Mutating an antibody Fv against a beta/gamma crystallin

The target is a beta/gamma crystallin from Streptomycetaceae: MRLRHAIGGALGALALIVTVPTSANAATGQFVFTYNRDGKTIEGRLHDPKARECIDLDEVAKPDSTPAHSPRNRTNSIATVYTDLECEGESFALKAHSGYGGEGLKFRSVVFNQ

The starting Fv, numbered sequentially along each chain, is: VH: QVQLQESGPGLVKPSETLSLTCTVSGGSLDSDFYGWGWIRQPPGKGLEWIGSIFLGDFELYNPSLKSRVTISVDTSKNQFSLKMNSMTAADTAVYYCARLEHEQLNDDVFRIRDDFEYWGQGTLVTVSS VL: QSALTQPPSVSGAPGQRVAISCTGSSANIGLSSPVHWYQQLPRTAPKLLIYGNDKRASGVPDRFSGSQSGTSASLVITGLQPEDEADYFCQSRESGISALVFGTGTKVTVL

Computed backbone of the complex, before any changes:
């Protein structure tokens, strides 16, 4: 049995949190974000994203695109979003099952920390 | 008030491995969104960032040291550690642990800062036969 | 990895103004790479003075101020006091490799 270290700490007793094995480096759940394309506001999603590696958001990867905003971390892992591609620039950490509703938090890449 | 304290050997032989531990009090490694770093300073010289660990398991290292450095966390002891292999005389320095700061945006979201406000008092490590 | 260059030393009499430059490149000083400043008194750990280019850390007197323009930053000490005699370091983050970089250091001597 593989013991996972999640950000946010150990419980008062060690509990088996997941009975179905997943990749050691994968988060479970959905990461949701908002972006604009051709004047339309669109929702993007990452499903069960890989952990501990930088993920560039293809939807906002072009330099002239407007960055993604309004992140909603519906995964079991902490998500750290970055203003630039390749996890560069300013960064913001979102707890598991959290979000930021305003357009002011802009980003183009993300890492999931397990 | 958070406090950091380095511990470990003051003398290391060439080619051996340095192991240092930073004990954190007045705060929790796993309940806070801080980063935890190691910085060193050769006597009479400047500061060099060695590496930092974030939120359990996300590590960043100085590229010039990355091949021989490991930072780890023991949340049950509220400690984080530095392991540095293949020590040489050039590695003689005062070693500091320090906390990377953050800015809270709401209860669950934090802007990560890259400055260090809280430092340990430092521990001299001499590499000598 | 790019360097942050500081003058090796500056000096001033009590009450005077001194300025310490920190010169970098677009990779380590700019809009996404704020500059922080530390004071190090002899045989002590560094103490954060300024973070985010111009924000004073808690308890730092307002005679210390910081600024950033282009690829350079500056720490200014007005009303220089004997206790300001110390080493001063700037620090930022280098883009592309996400590494933290300290400046070469400046010794301030109070005459």
């Amino acid at each position: 049995m593989r013991l996972r270290h999640a950000i946010g700490g150990a419980l008062g007793a060690l509990a088996l949190i997941v009975t179905v094995p997943t990749s050691a480096n994968a988060a479970t759940g959905q990461f949701v974000f908002t972006y604009n394309r051709d004047g339309k506001t669109i929702e993007g999603r990452l499903h069960d994203p890989k952990a501990r590696e930088c993920i560039d958001l293809d939807e906002v990867a072009k330099p002239d695109s407007t960055p993604a905003h309004s992140p909603r971390n519906r995964t079991n892992s902490i998500a750290t979003v970055y203003t630039d591609l390749e996890c560069e620039g300013e960064s913001f950490a979102l707890k598991a099952h959290s979000g930021y509703g305003g357009e002011g938090l802009k980003f183009r890449s993300v890492v999931f920390n397990q | 008030q958070v406090q950091l304290q380095e511990s470990g050997p003051g003398l290391v032989k060439p080619s051996e491995t340095l192991s240092l531990t930073c004990t954190v009090s007045g705060g929790s490694l796993d309940s806070d969104f801080y980063g935890w770093g190691w910085i060193r300073q050769p006597p009479g010289k400047g500061l060099e960032w060695i590496g930092s660990i974030f939120l359990g398991d996300f590590e960043l290292y100085n590229p010039s040291l990355k091949s021989r450095v490991t930072i780890s966390v023991d949340t049950s002891k509220n400690q984080f550690s530095l392991k540095m292999n293949s020590m040489t005389a050039a590695d003689t320095a005062v070693y500091y642990c320090a906390r990377l700061e953050h800015e809270q945006l709401n209860d669950d979201v934090f802007r990560i800062r890259d400055d260090f406000e809280y430092w340990g008092q430092g521990t001299l490590v001499t590499v000598s036969s | 990895q790019s360097a942050l260059t500081q003058p090796p030393s500056v000096s001033g009499a009590p009450g005077q103004r001194v300025a310490i430059s920190c010169t970098g490149s677009s990779a380590n000083i700019g809009l996404s790479s704020p500059v922080h400043w530390y004071q190090q008194l002899p045989r002590t750990a560094p103490k954060l003075l300024i973070y985010g280019n111009d924000k004073r850390a808690s308890g730092v007197p307002d005679r210390f101020s910081g600024s950033q323009s282009g690829t350079s930053a500056s720490l200014v000490i007005t009303g220089l006091q004997p206790e300001d005699e110390a080493d001063y370091f700037c620090q930022s983050r280098e883009s592309g490799i996400s590494a933290l970089v300290f400046g070469t250091g400046t010794k301030v001597t109070v005459l």

Every structure and binding outcome here is a computational prediction, not a measurement.

The starting design is the first reference. Its VH Ile112, in CDR-H3, forms a backbone-to-backbone hydrogen bond with target Ser91 and lies against Ser91 and Ala93. What does VH I112L do?

Result: Predicted binding is stronger, and this mutant becomes the reference. Leucine keeps the same contacts, while the pose shifts and VH Phe33 leaves target Ala93. Moving the side-chain branch away from the backbone may suit these small strand residues, though the contacts show no clear gain.

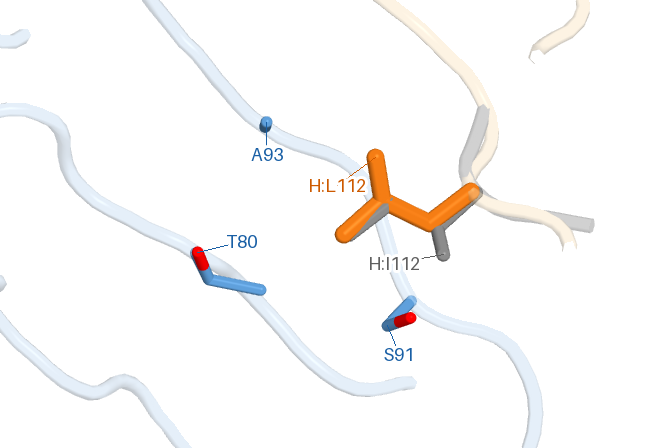
VH I112L beside target Thr80, Ser91 and Ala93, with the old side chain gray, the new one orange and the target blue. Here and below, any dashes link polar atoms that lie close in one sampled model; the discussion ignores those that don't recur across predictions.

VH Glu59 in CDR-H2 grazes target Asn113, and VH Leu105 in CDR-H3 rests on target Phe92 and Tyr100. How do VH E59T and L105I fare together?

Result: Predicted binding is much weaker. Thr59 has no lasting contact, Ile105 only brushes the two rings, and VH Leu112 stops packing against target Ser91. Isoleucine may fit the aromatic patch poorly, but the two mutations cannot be separated here.

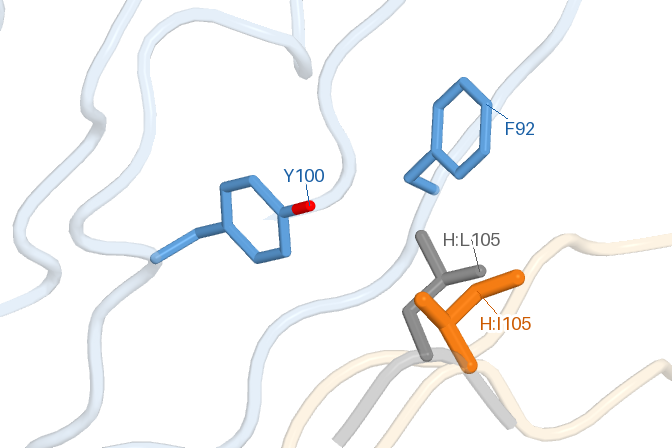
VH L105I with target Phe92 and Tyr100.

VH Leu60 in CDR-H2 has no consistent contact with the target. What follows from VH L60F?

Result: The mutant is predicted to bind more weakly. Phe60 makes no stable contact either. The pose shifts and VH Phe58 gains target Val111, but the contacts do not explain the loss.

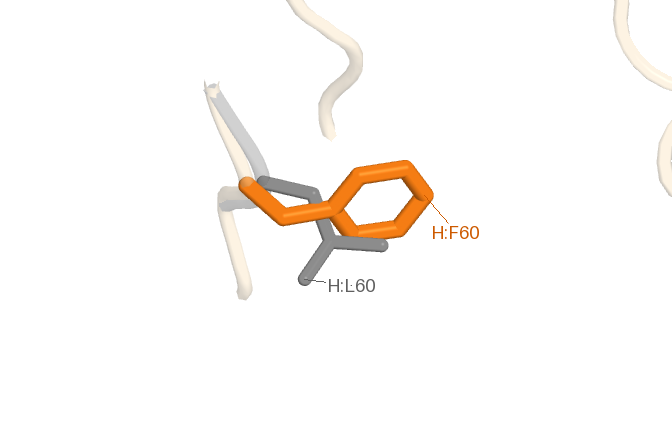
VH L60F, with the old binder laid onto the new pose and no target residue close enough to draw.

VL Leu31 in CDR-L1 also lacks a regular partner on the target. What if VL L31A accompanies VH E59T, which replaces the glutamate grazing target Asn113?

Result: Predicted binding weakens. In a shifted pose, Thr59 loses its light contact, Ala31 skims target Glu88 and Gly89, and VL Ser95 gains a hydrogen bond to Glu88. The cause is unclear.

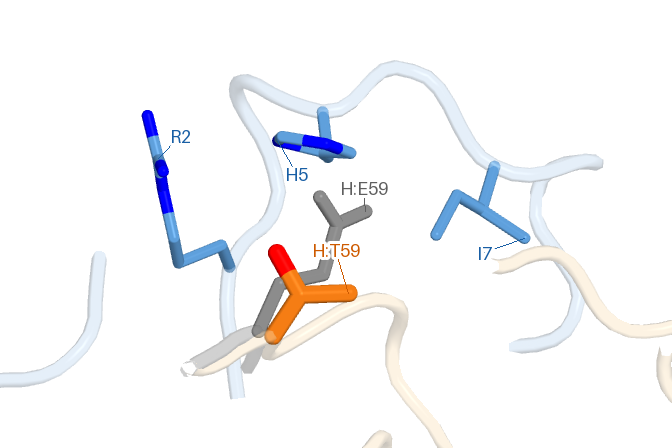
VH E59T with target Arg2, His5 and Ile7, the old binder laid onto the new pose.

In the reference, VH Arg111 of CDR-H3 forms a salt bridge with target Glu90 and leans on Phe92. What happens when VH R111L joins L60F, at the position without a steady contact?

Result: The pair gives much weaker predicted binding. Leu111 keeps target Phe92 but cannot form the salt bridge, Phe60 still finds no partner, and the pose moves. Since L60F is unfavorable alone, both mutations may contribute.

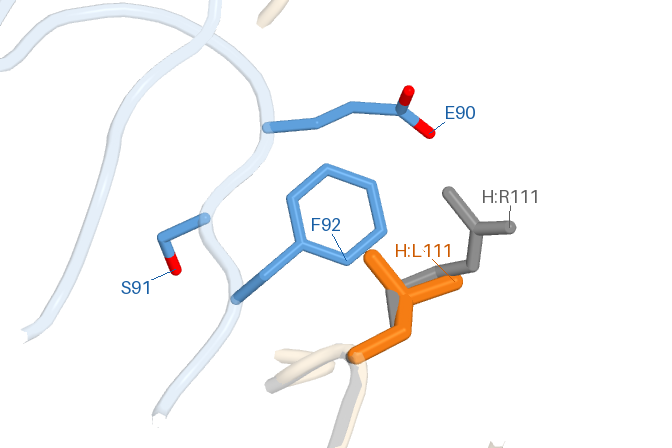
VH R111L with target Glu90, Ser91 and Phe92.

VH Asp108 in CDR-H3 holds target Lys95 through a backbone hydrogen bond, a salt bridge and packing, and also touches Ser98. VL Asn28 in CDR-L1 has no settled contact. What do VH D108E and VL N28V do?

Result: Binding is predicted to be much weaker. Glu108 keeps the backbone bond but loses the salt bridge, instead hydrogen bonding to target Ser98 and touching Gly99. Val28 gains no contact, the pose shifts, and VH Leu105 leaves target Tyr100. The longer acid may overshoot the lysine, although N28V could share the blame.

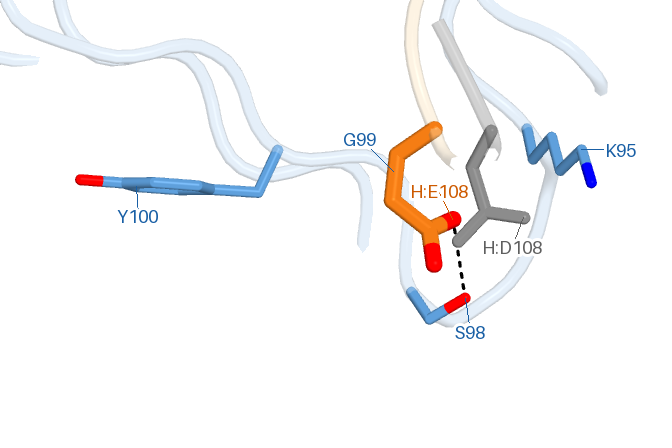
VH D108E with target Lys95, Ser98, Gly99 and Tyr100.

VL Ser32 in CDR-L1 sits against target Glu88, while VH Glu59 lightly touches Asn113. How does VL S32Y fare with VH E59D?

Result: Predicted binding is weaker. Asp59 has no steady contact, and Tyr32 trades target Glu88 for Asp84, Gly89 and Glu90 in a shifted pose. A bulky ring may suit this acidic loop poorly, though its effect is not isolated.

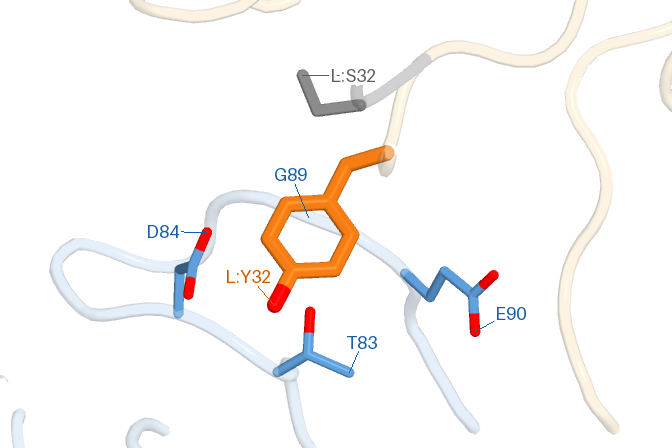
VL S32Y with target Thr83, Asp84, Gly89 and Glu90, the old binder laid onto the new pose.

What does VH R111L do alone, replacing the arginine that contacts target Glu90 and Phe92?

Result: It weakens predicted binding, though less than it does with L60F. Leucine keeps target Phe92, and VL Ser32 gains a hydrogen bond to target Asp84. The lost salt bridge to Glu90 is the likely cost.

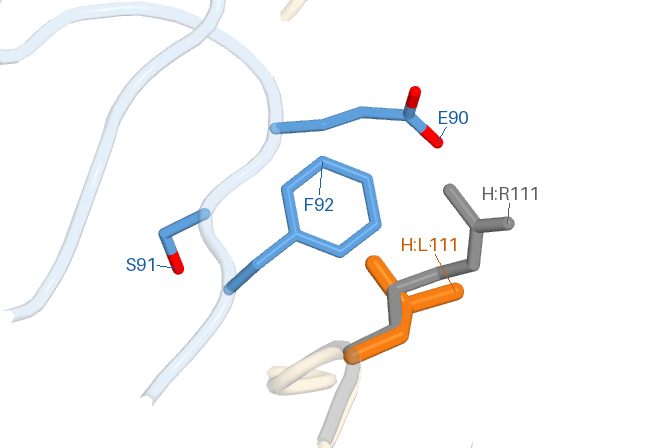
VH R111L as a single mutation, with target Glu90, Ser91 and Phe92.

VH Phe110 in CDR-H3 bonds backbone to backbone with target Ala93 and lies against Lys95. VL Ser95 in CDR-L3 touches target Glu88. What comes of VH F110I with VL S95M?

Result: Much weaker binding is predicted. Ile110 keeps the backbone bond but packs against target Ala93 instead of Lys95, while Met95 still touches Glu88. Packing also disappears between VH Asp108 and target Lys95, and between VH Leu105 and target Tyr100. The ring may have supported the lysine's hydrocarbon stem, but neither mutation is tested alone.

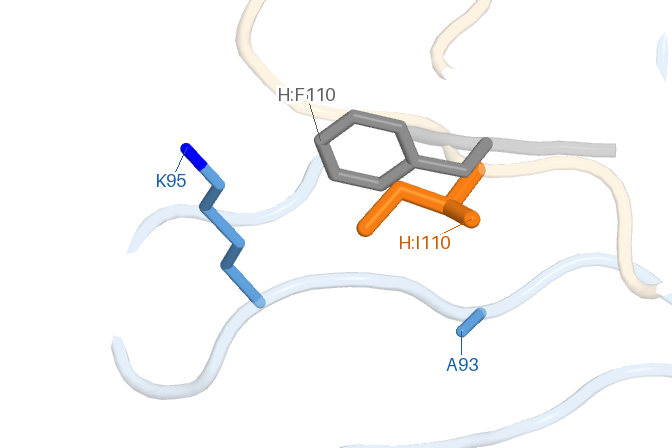
VH F110I with target Ala93 and Lys95.

VH Asp108 pairs with target Lys95 and touches Ser98, and VL Gly96 in CDR-L3 skims target Cys54, Glu86 and Cys87. What is the effect of VH D108N with VL G96S?

Result: Predicted binding is much weaker, and no reliable pose emerges, so new contacts cannot be read. Asparagine lacks the charge for a salt bridge, and serine restricts the backbone more than glycine does. Either could matter.

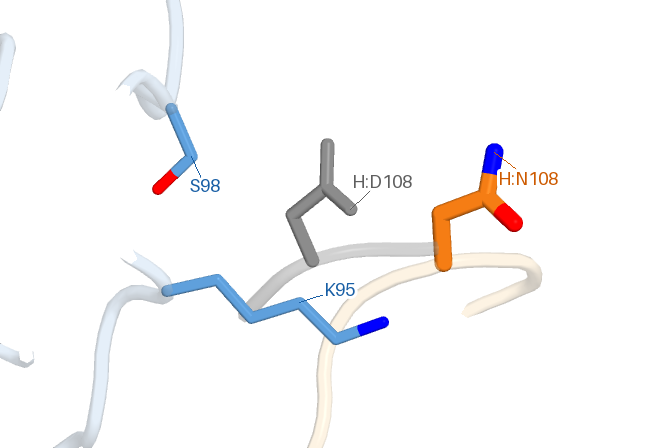
VH D108N with target Lys95 and Ser98, the mutant laid onto the reference pose.

How does VH R111T fare, putting threonine where arginine meets target Glu90 and Phe92?

Result: This mutant has much weaker predicted binding and no trustworthy pose. Threonine lacks the charge, as leucine does, and may also be too short to cover target Phe92, which would explain the larger loss.

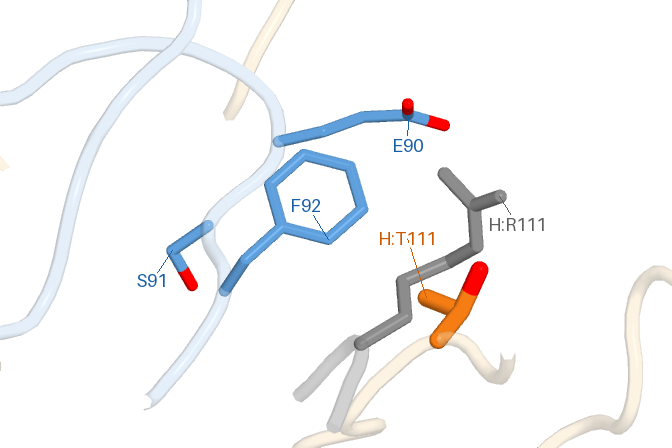
VH R111T with target Glu90, Ser91 and Phe92, the mutant laid onto the reference pose.

VH Asn106 in CDR-H3 makes only glancing contact with target Gly99 and Tyr100. What does VH N106W do?

Result: Predicted binding becomes weaker. Trp106 hydrogen bonds to the backbone of target Tyr100 and rests on Gly101. However, VH Leu105 and Val109 both lose Tyr100, and VH Asp107 loses its backbone hydrogen bond to target Lys95. The large ring seems to gain contacts at its neighbors' expense.

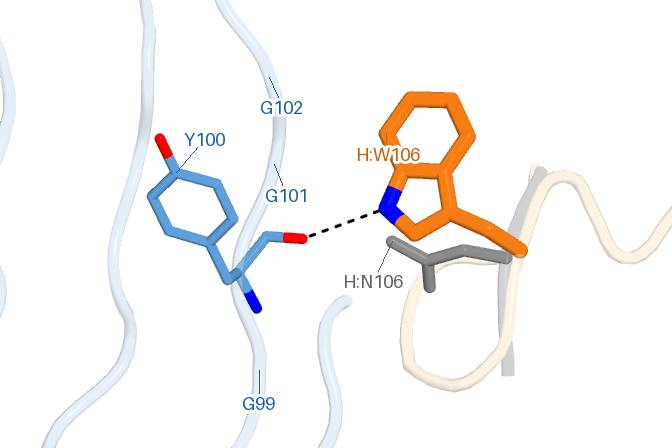
VH N106W with target Gly99, Tyr100, Gly101 and Gly102.

What happens when VL S32N alone replaces the serine lying against target Glu88?

Result: Weaker binding is predicted. Asn32 touches target Gly89 instead, and the pose shifts. CDR-H2 gains contacts with target Arg52 and Asn113, but CDR-H3 loses packing against Lys95, Ser98 and Tyr100. As with tyrosine, a larger residue here may push the Fv out of position.

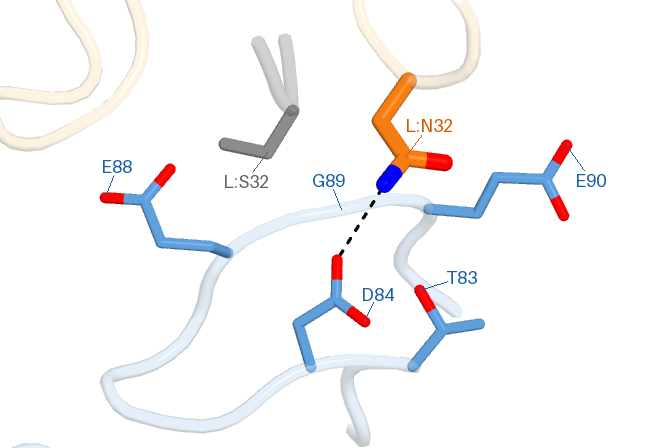
VL S32N with target Thr83, Asp84, Glu88, Gly89 and Glu90.

In CDR-H2, VH Phe58 lies against target Ile78 and Asn113, and VH Glu59 grazes Asn113. How do VH F58L and E59T fare together?

Result: Predicted binding is stronger, and this mutant becomes the reference. Both positions keep their contacts. VH Asp57 gains a backbone hydrogen bond to target Asn113, while VH Asp107 loses its bond to target Lys95. The smaller side chains may let CDR-H2 settle more comfortably. E59T also appears in two weaker mutants, but neither mutation is isolated, so the credit belongs to the pair.

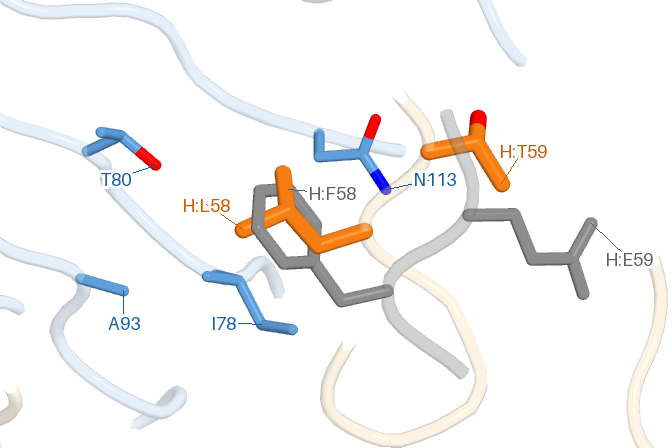
VH F58L and E59T with target Ile78, Thr80, Ala93 and Asn113.

VH Leu55 in CDR-H2 nestles against target Ile78 and Lys95. What does VH L55F do?

Result: Predicted binding is weaker. Phe55 keeps target Ile78 but exchanges Lys95 for Ala93, and VH Asp108 loses its salt bridge to Lys95. The ring may disturb the placement of that lysine.

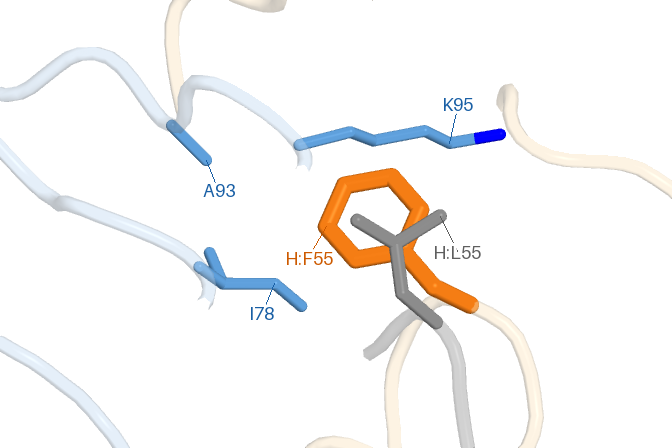
VH L55F with target Ile78, Ala93 and Lys95.

The best design carries VH F58L, E59T and I112L. It has a confidently modelled interface and much stronger predicted binding than the start: VH: QVQLQESGPGLVKPSETLSLTCTVSGGSLDSDFYGWGWIRQPPGKGLEWIGSIFLGDLTLYNPSLKSRVTISVDTSKNQFSLKMNSMTAADTAVYYCARLEHEQLNDDVFRLRDDFEYWGQGTLVTVSS VL: QSALTQPPSVSGAPGQRVAISCTGSSANIGLSSPVHWYQQLPRTAPKLLIYGNDKRASGVPDRFSGSQSGTSASLVITGLQPEDEADYFCQSRESGISALVFGTGTKVTVL

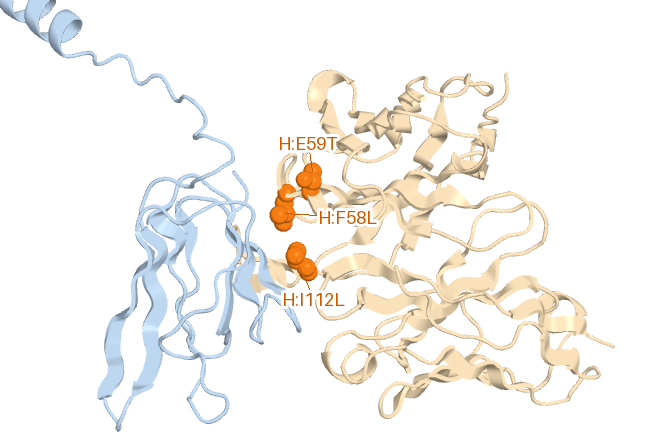
The final complex, with the target pale blue, the Fv pale orange and the side chains that differ from the start as orange spheres.

The predictions favor a CDR-H3 that runs along the target strand, with VH Leu112, Phe110 and Asp108 bonding through their backbones to target Ser91, Ala93 and Lys95. Leucine is preferred to isoleucine at VH 112. Target Lys95 appears to want short acids, VH Asp108 and Asp32, with VH Leu55 and Phe110 against its stem. Target Phe92, Leu94 and Tyr100 take nonpolar packing from VH Leu105 and Val109. Arginine does best at VH 111, beside target Phe92, although its salt bridge to Glu90 is not seen in the final model. Around target Ile78 and Asn113, the predictions favor leucines at VH 55 and 58, the latter with Thr59, and near target Glu88 they favor a small serine at VL 32.

They disfavor added bulk at VH 55, 60 and 106 or VL 32, and, on the evidence of double mutants, changes to VH Leu105, Asp108 or Phe110. New contacts at the rim tend not to pay when they loosen the hold on target Lys95 or Tyr100.